The target was a (2Fe-2S) ferredoxin domain-containing protein from Bacteroidota.

Target sequence: MGTEKIPIVICLGSSCFSRGNRETLEVIKSYLKTKKIEDKVVFKGQLCTESCNKGPVIWINNQKFEAVTQNNVVSILNQALKSIL

Starting minibinder: SSFAEFAKNFKAKAAELGVDSKLVDKLLAASDSGDAKAKKIRAFLLIAKADIKEDPEEARGEIEEGLRDIFGKDISKEDIDKFIKLFYALAS

Folding the sequences together gives this model.
Amino acid sequence: MGTEKIPIVICLGSSCFSRGNRETLEVIKSYLKTKKIEDKVVFKGQLCTESCNKGPVIWINNQKFEAVTQNNVVSILNQALKSIL
Amino acid sequence: SSFAEFAKNFKAKAAELGVDSKLVDKLLAASDSGDAKAKKIRAFLLIAKADIKEDPEEARGEIEEGLRDIFGKDISKEDIDKFIKLFYALAS
Repeated sequence: MGTEKIPIVICLGSSCFSRGNRETLEVIKSYLKTKKIEDKVVFKGQLCTESCNKGPVIWINNQKFEAVTQNNVVSILNQALKSIL
Repeated sequence: SSFAEFAKNFKAKAAELGVDSKLVDKLLAASDSGDAKAKKIRAFLLIAKADIKEDPEEARGEIEEGLRDIFGKDISKEDIDKFIKLFYALAS
């Protein structure tokens, strides 16, 4: 059980946060509640790596997604979390 | 952030499709208050847009349920059908 949770990592670096990851974070939280999968996910923040200069960055199940916005994040989540939906 | 842009486009497309402006204004105002209910409504709108083309039958059911939860008796089936068309238009 706990070892099967899917990690979602959101960049907390100031560049990503000022580009909208704060709003995206809120959409992700609401998505997890709406889909009733909060207990199947581990959600955490991480300071920027070199990749953060390519727009807001999120990792889902160890896959990196760049240029993530609140407008596209639900489609990304639907794709990346398909196995637990 | 980009939700203000989403809301502007949502309102403009709703006017084009003849969605009741009172319902649209109430929905967008409710999504903007900053409290927990508003955050849920915001996510509902974004999820509906994302899902309507990918899983139409599930998304239509979720949209109807969500709109009836928000509006109760103030929304008709005809209004709900127009909102569904709106989400299709937003998803294109």

All structures and binding changes described here were predicted computationally, and none was measured experimentally.

## Step 1: N-terminus and helix 3

The Ser1→His/Lys39→Glu/Ala43→Ser/Ala50→Phe variant's affinity was estimated to be far below that of the starting design, which remained the reference. No reliable binding pose emerged. Binder Lys39 had formed a salt bridge with target Glu26, which glutamate would be expected to repel. Phe50 may also have been too large for alanine's place against target Val74.

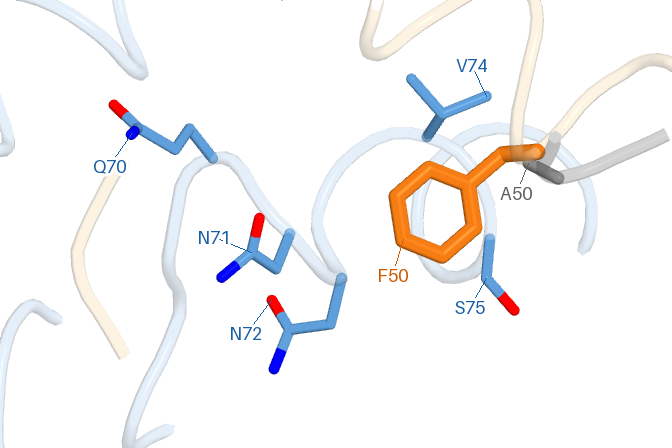
Ala50→Phe near target Asn71, Val74 and Ser75, with the old side chain gray, the new one orange and target residues blue. Dashes in these pictures mark polar contacts in a single prediction; the text goes by what most predictions agree on, which may be fewer bonds.

## Step 2: position 46

Leu46→Phe greatly boosted predicted binding, and the variant became the reference. In helix 3, leucine had rested against target Val27. Phenylalanine kept that contact and also reached the target's loop residues Gln70 and Asn71, suggesting that its broad, flat ring covered this surface more fully.

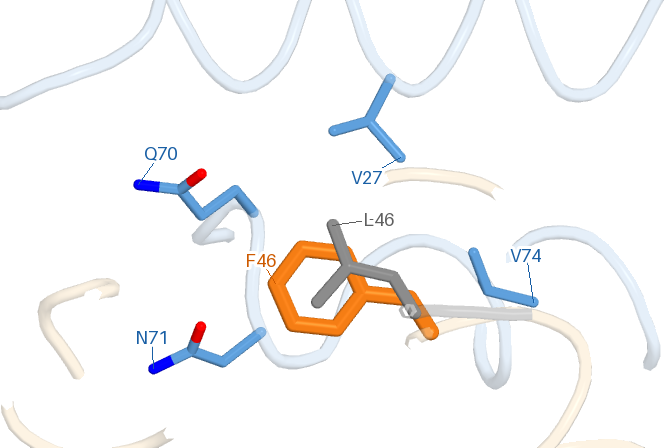
Leu46→Phe with target Val27, Gln70, Asn71 and Val74.

## Step 3: positions 3, 40, 42 and 43

With Phe3→His/Lys40→Val/Arg42→Glu/Ala43→Val, modelled binding was sharply down, and the reference was kept. The complex could not be placed with confidence. Binder Arg42 had hydrogen-bonded to target Gln70, and glutamate could not donate such a bond. The other replaced residues had only grazed target Gln70 or Ser30.

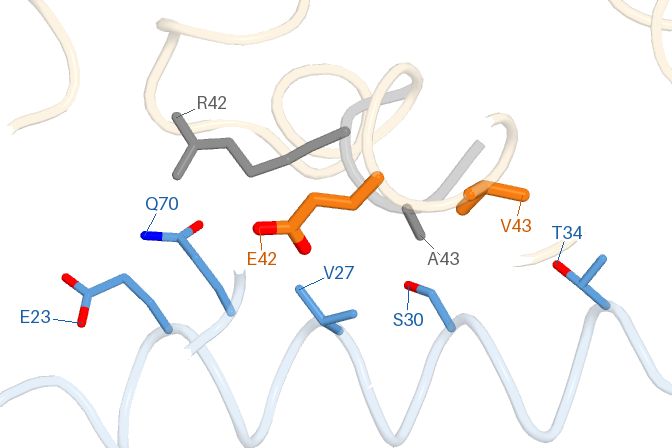
Ala43→Val/Arg42→Glu, overlaid on the reference pose, with target Glu23, Ser30 and Gln70.

## Step 4: positions 36 and 40

The Ala36→Glu/Lys40→Asp variant's affinity was estimated to be higher than that of the reference, which it replaced. Binder Lys40 had merely brushed target Ser30, whereas Asp40 hydrogen-bonded to it and formed a salt bridge with target Lys33. Binder Glu36 lay near the like-charged target Glu26, where alanine had made no lasting contact. Charge matching at position 40 was the likelier source of the gain, although it was not tested alone.

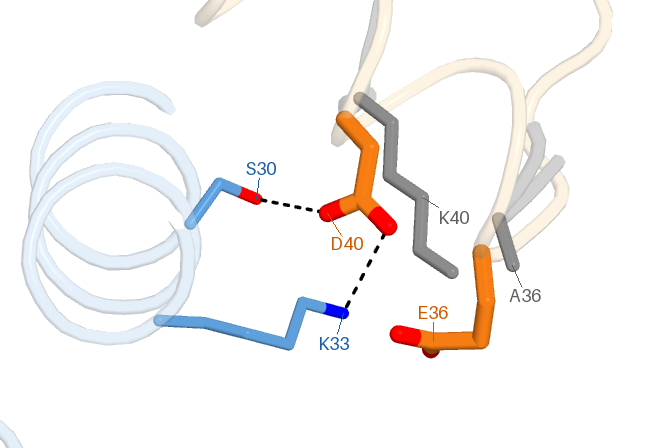
Lys40→Asp/Ala36→Glu with target Ser30 and Lys33.

## Step 5: positions 2, 46, 50 and 51

Ser2→Leu/Phe46→Trp/Ala50→Phe/Asp51→Ile strongly reduced predicted binding and was discarded. It gave no dependable pose. Isoleucine could replace neither binder Asp51's salt bridge with target Lys35 nor its hydrogen bond to target Asn78. Larger rings at positions 46 and 50 may also have crowded the surface around target Asn71 and Val74.

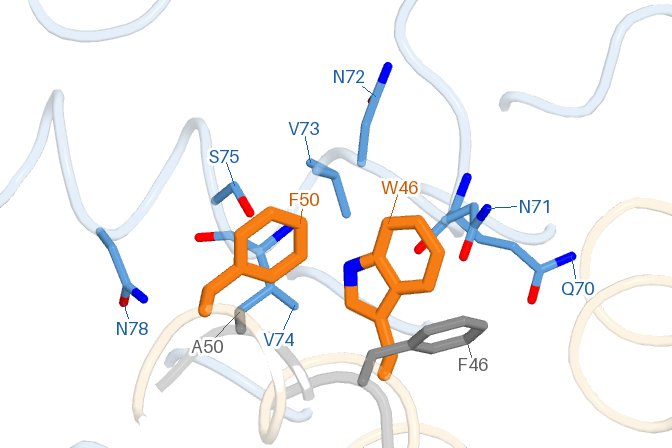
Phe46→Trp/Ala50→Phe, overlaid on the reference pose, with target Gln70, Asn71 and Val74.

## Step 6: positions 2, 40, 49 and 54

For Ser2→Tyr/Asp40→Leu/Lys49→Leu/Glu54→Val, computed binding fell steeply, leaving the reference unchanged. The binder's placement was uncertain. Nonpolar side chains could not sustain the bonds from binder Asp40 to target Ser30 and Lys33, or from binder Glu54 to target Asn78, which plausibly contributed.

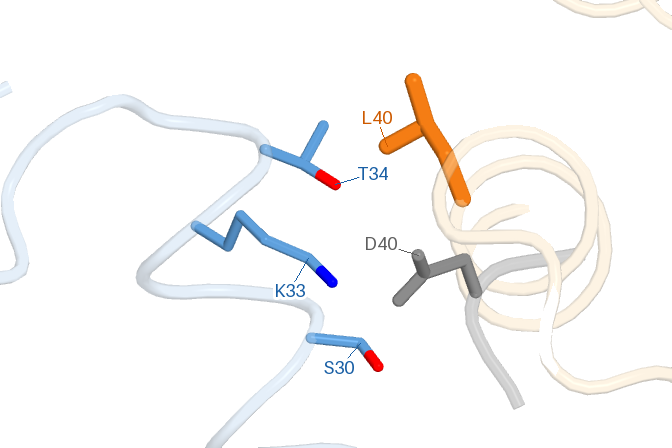
Asp40→Leu, overlaid on the reference pose, with target Ser30, Lys33 and Thr34.

## Step 7: positions 6, 43, 49 and 54

The Phe6→Tyr/Ala43→Gly/Lys49→Tyr/Glu54→Ile variant's estimated affinity was much lower than that of the reference, and it was dropped. No convincing complex was obtained. Glycine removed the methyl group that had met target Ser30 and may have loosened the binder's helix 3. Ile54 could not hydrogen-bond to target Asn78. Binder Phe6 and Lys49 had only skimmed target Asn71.

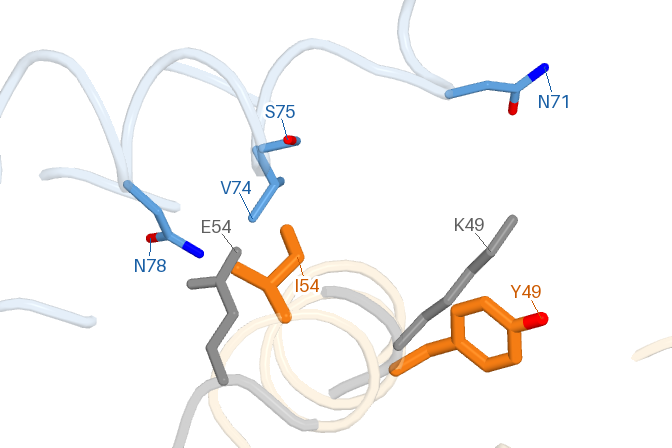
Glu54→Ile/Lys49→Tyr with target Asn71, Val74, Ser75 and Asn78.

## Step 8: positions 39, 43, 46 and 49

Lys39→Glu/Ala43→Phe/Phe46→His/Lys49→Val greatly weakened predicted binding, so the reference stood. The pose was unresolved. As in step 1, the binder's positive partner for target Glu26 became negative. Phe43 also put a bulky ring where alanine had fitted against target Ser30. Either could have disrupted the interface, but neither was isolated.

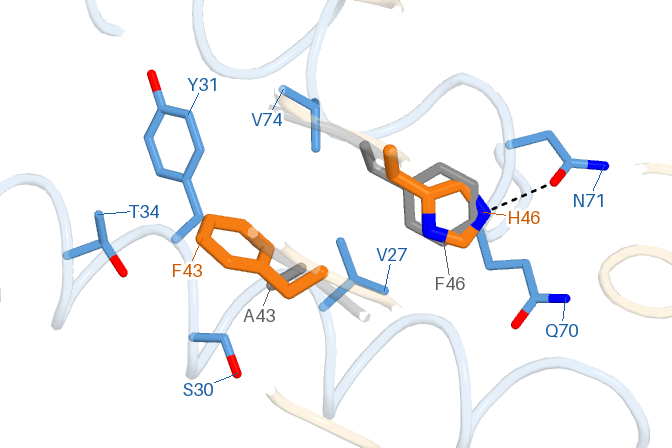
Ala43→Phe/Phe46→His with target Val27, Ser30, Gln70 and Asn71.

## Step 9: positions 3, 42, 49 and 54

With Phe3→Met/Arg42→Lys/Lys49→Ala/Glu54→Gln, modelled binding was far down, and nothing was carried forward. No trustworthy pose was found. Binder Arg42 and Glu54 had hydrogen-bonded to target Gln70 and Asn78, respectively. Their replacements could in principle do the same, so the contacts did not readily explain so large a loss.

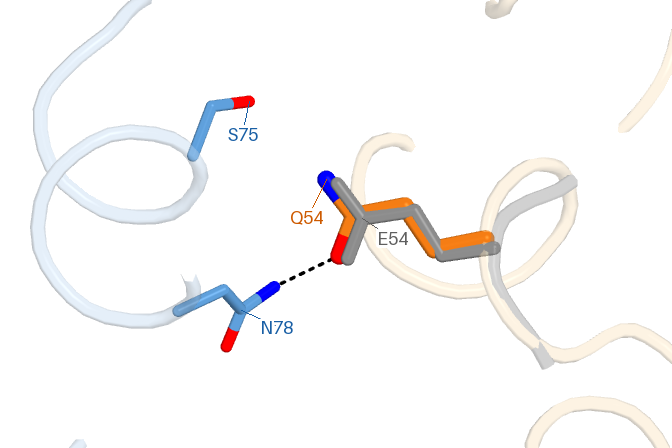
Glu54→Gln with target Ser75 and Asn78.

## Step 10: positions 46, 47, 51 and 54

The Phe46→Trp/Ile47→Asp/Asp51→Ser/Glu54→Arg variant's affinity was estimated to be far lower, and the reference was retained. Its binding mode was unclear. Binder Ile47 had nestled against target Tyr31, Thr34 and Val74, a largely nonpolar patch where burying aspartate would probably be costly. Ser51 also lacked the charge to pair with target Lys35.

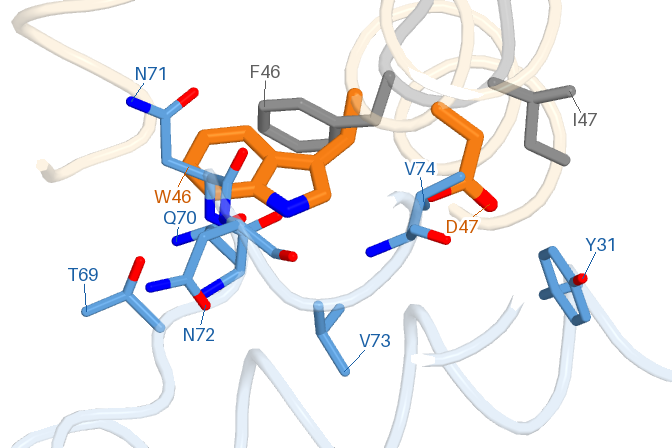
Ile47→Asp/Phe46→Trp, overlaid on the reference pose, with target Tyr31, Gln70, Asn71 and Val74.

## Step 11: positions 2 and 50

Ser2→Thr/Ala50→Met sharply reduced predicted binding and was not adopted. The binder had no well-defined pose. Its Ser2 had been marginal to target Gln70, whereas Ala50 had sat directly against target Val74. Crowding by methionine was the more plausible cause, consistent with the losses in both Phe50 variants.

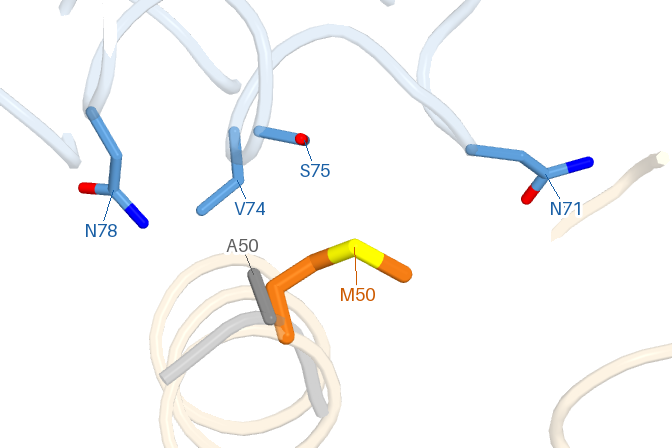
Ala50→Met with target Asn71, Val74, Ser75 and Asn78.

## Step 12: positions 2, 3, 40 and 54

For Ser2→Gly/Phe3→Glu/Asp40→Tyr/Glu54→Asn, computed binding dropped heavily, and the reference stayed. No credible pose resulted. Tyr40 could not preserve the salt bridge with target Lys33, and the hydrogen bond from position 54 to target Asn78 may have changed. Glycine and glutamate might also have unsettled the start of binder helix 1, beside target Gln70.

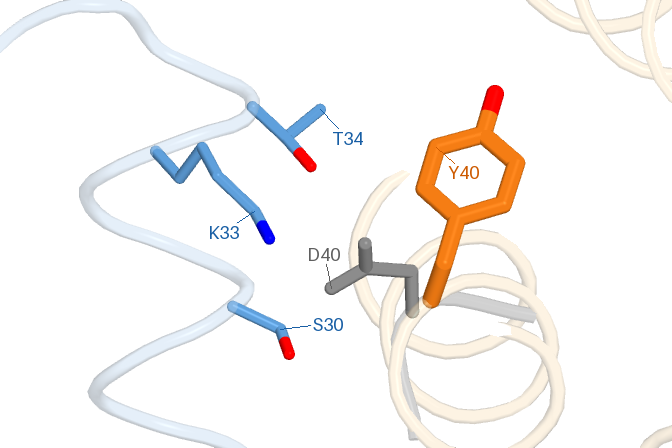
Asp40→Tyr, overlaid on the reference pose, with target Ser30, Lys33 and Thr34.

## Step 13: positions 2 and 46

The Ser2→Leu/Phe46→His variant's affinity was estimated to be close to that of the reference, which was kept. His46 lost contact with target Val27 but still lay against Gln70 and Asn71, adding hydrogen bonds to the Gln70 side chain and backbone. Binder Leu2 rested on target Thr69 and Gln70. Elsewhere, binder Glu54 bonded to target Ser75, and binder Glu62 paired with target Lys35. These gains may have offset the lost nonpolar contact.

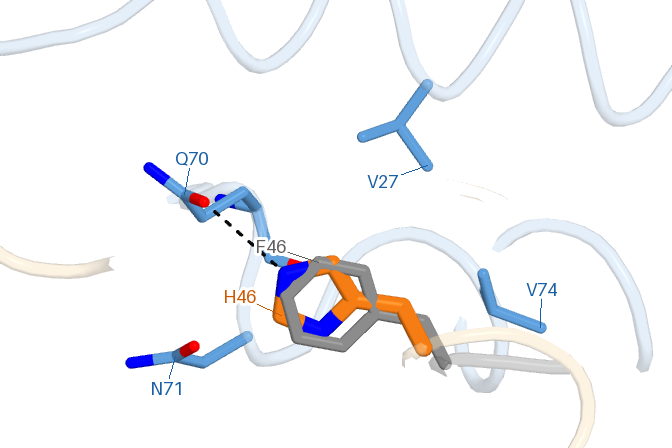
Phe46→His with target Val27, Gln70, Asn71 and Val74.

## Step 14: positions 40, 46, 47 and 51

Asp40→Ser/Phe46→Asn/Ile47→Met/Asp51→Gln greatly lowered predicted binding and was set aside. The complex was poorly determined. The binder lost the acidic partners of target Lys33 and Lys35, along with the ring against Gln70 and Asn71. Flexible methionine may also have fitted target Tyr31 and Val74 less well than isoleucine.

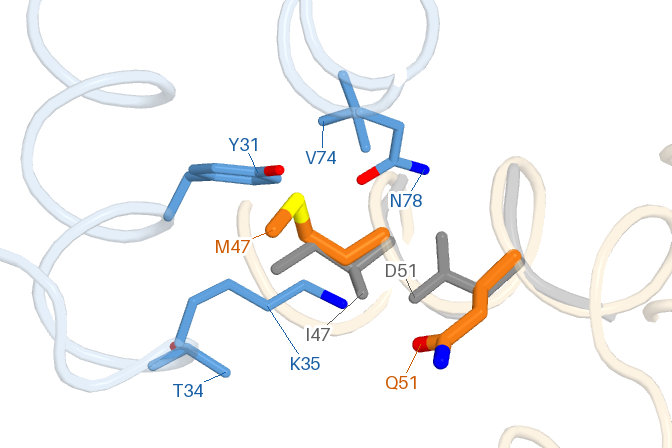
Ile47→Met/Asp51→Gln, overlaid on the reference pose, with target Tyr31, Lys35, Val74 and Asn78.

## Step 15: position 42

With Arg42→Tyr alone, modelled binding was sharply down, and the reference held. No reliable pose remained. Arginine had hydrogen-bonded to target Gln70, and the rigid, neutral tyrosine presumably could not reproduce its reach or charge. Because the Lys42 variant had also fared badly, albeit with other substitutions, positive charge alone might not suffice.

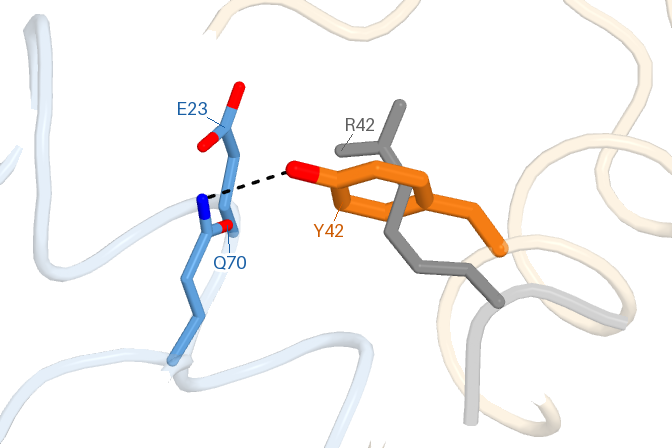
Arg42→Tyr with target Glu23 and Gln70.

## Step 16: positions 3, 40, 47 and 51

The Phe3→His/Asp40→Phe/Ile47→Glu/Asp51→Glu variant's estimated affinity was far below that of the reference, and it was not retained. Its pose was again uncertain. Glu47 introduced a charge at the patch around target Tyr31 and Val74, and Phe40 could not pair with target Lys33. These changes seemed more disruptive than Glu51, which preserved the charge facing target Lys35.

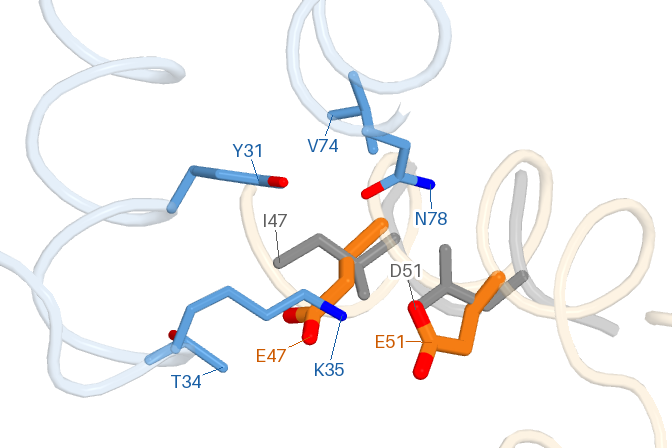
Ile47→Glu/Asp51→Glu, overlaid on the reference pose, with target Tyr31, Lys35, Val74 and Asn78.

## Step 17: helix 1 and position 54

Phe6→Met/Asn9→Glu/Leu17→Ala/Glu54→Asp boosted predicted binding, and the variant became the reference. Binder Asp54 kept the hydrogen bond to target Asn78 and added one to Ser75, while Glu62 in helix 4 gained a salt bridge with target Lys35. None of the new helix 1 residues contacted the target consistently. The shorter acid may have suited this polar site, but its contribution was not isolated.

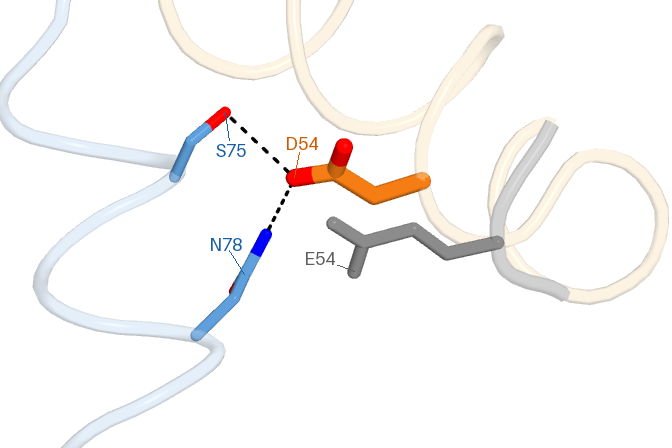
Glu54→Asp with target Ser75 and Asn78.

## Resulting design and target preferences

The step 17 variant was the best overall, with a confidently modelled interface and predicted binding far above that of the starting design. It combined the substitutions from steps 2, 4 and 17.

Final sequence: SSFAEMAKEFKAKAAEAGVDSKLVDKLLAASDSGDEKAKDIRAFLFIAKADIKDDPEEARGEIEEGLRDIFGKDISKEDIDKFIKLFYALAS

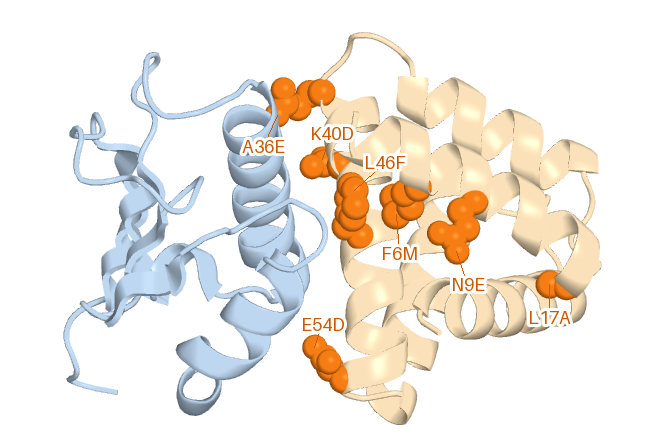
The final complex, with the target pale blue, the binder pale orange and side chains differing from the start shown as orange spheres.

The predictions favored an interface carried by binder helix 3. At its center were Phe46 against target Gln70 and Asn71, nonpolar Ile47 against Tyr31 and Val74, and small Ala50 against Val74. Histidine was tolerated at position 46 alongside Leu2.

Around this center, the favored side chains complemented the target's charges and polar groups: Lys39 for target Glu26, Asp40 for Ser30 and Lys33, Asp51 and Glu62 for Lys35, and Asp51 and Asp54 for the Ser75/Asn78 site. Binder Ser2 contacted target Gln70 and Asn71. Arg42 appeared worth keeping, although it was not among the final model's steady contacts.

The predictions disfavored tyrosine at position 42. Less certainly, because the substitutions came in groups, they disfavored bulk at 50, replacing Ala43, tryptophan at 46, acids at 39 or 47, and loss of negative charge at 40, 51 or 54.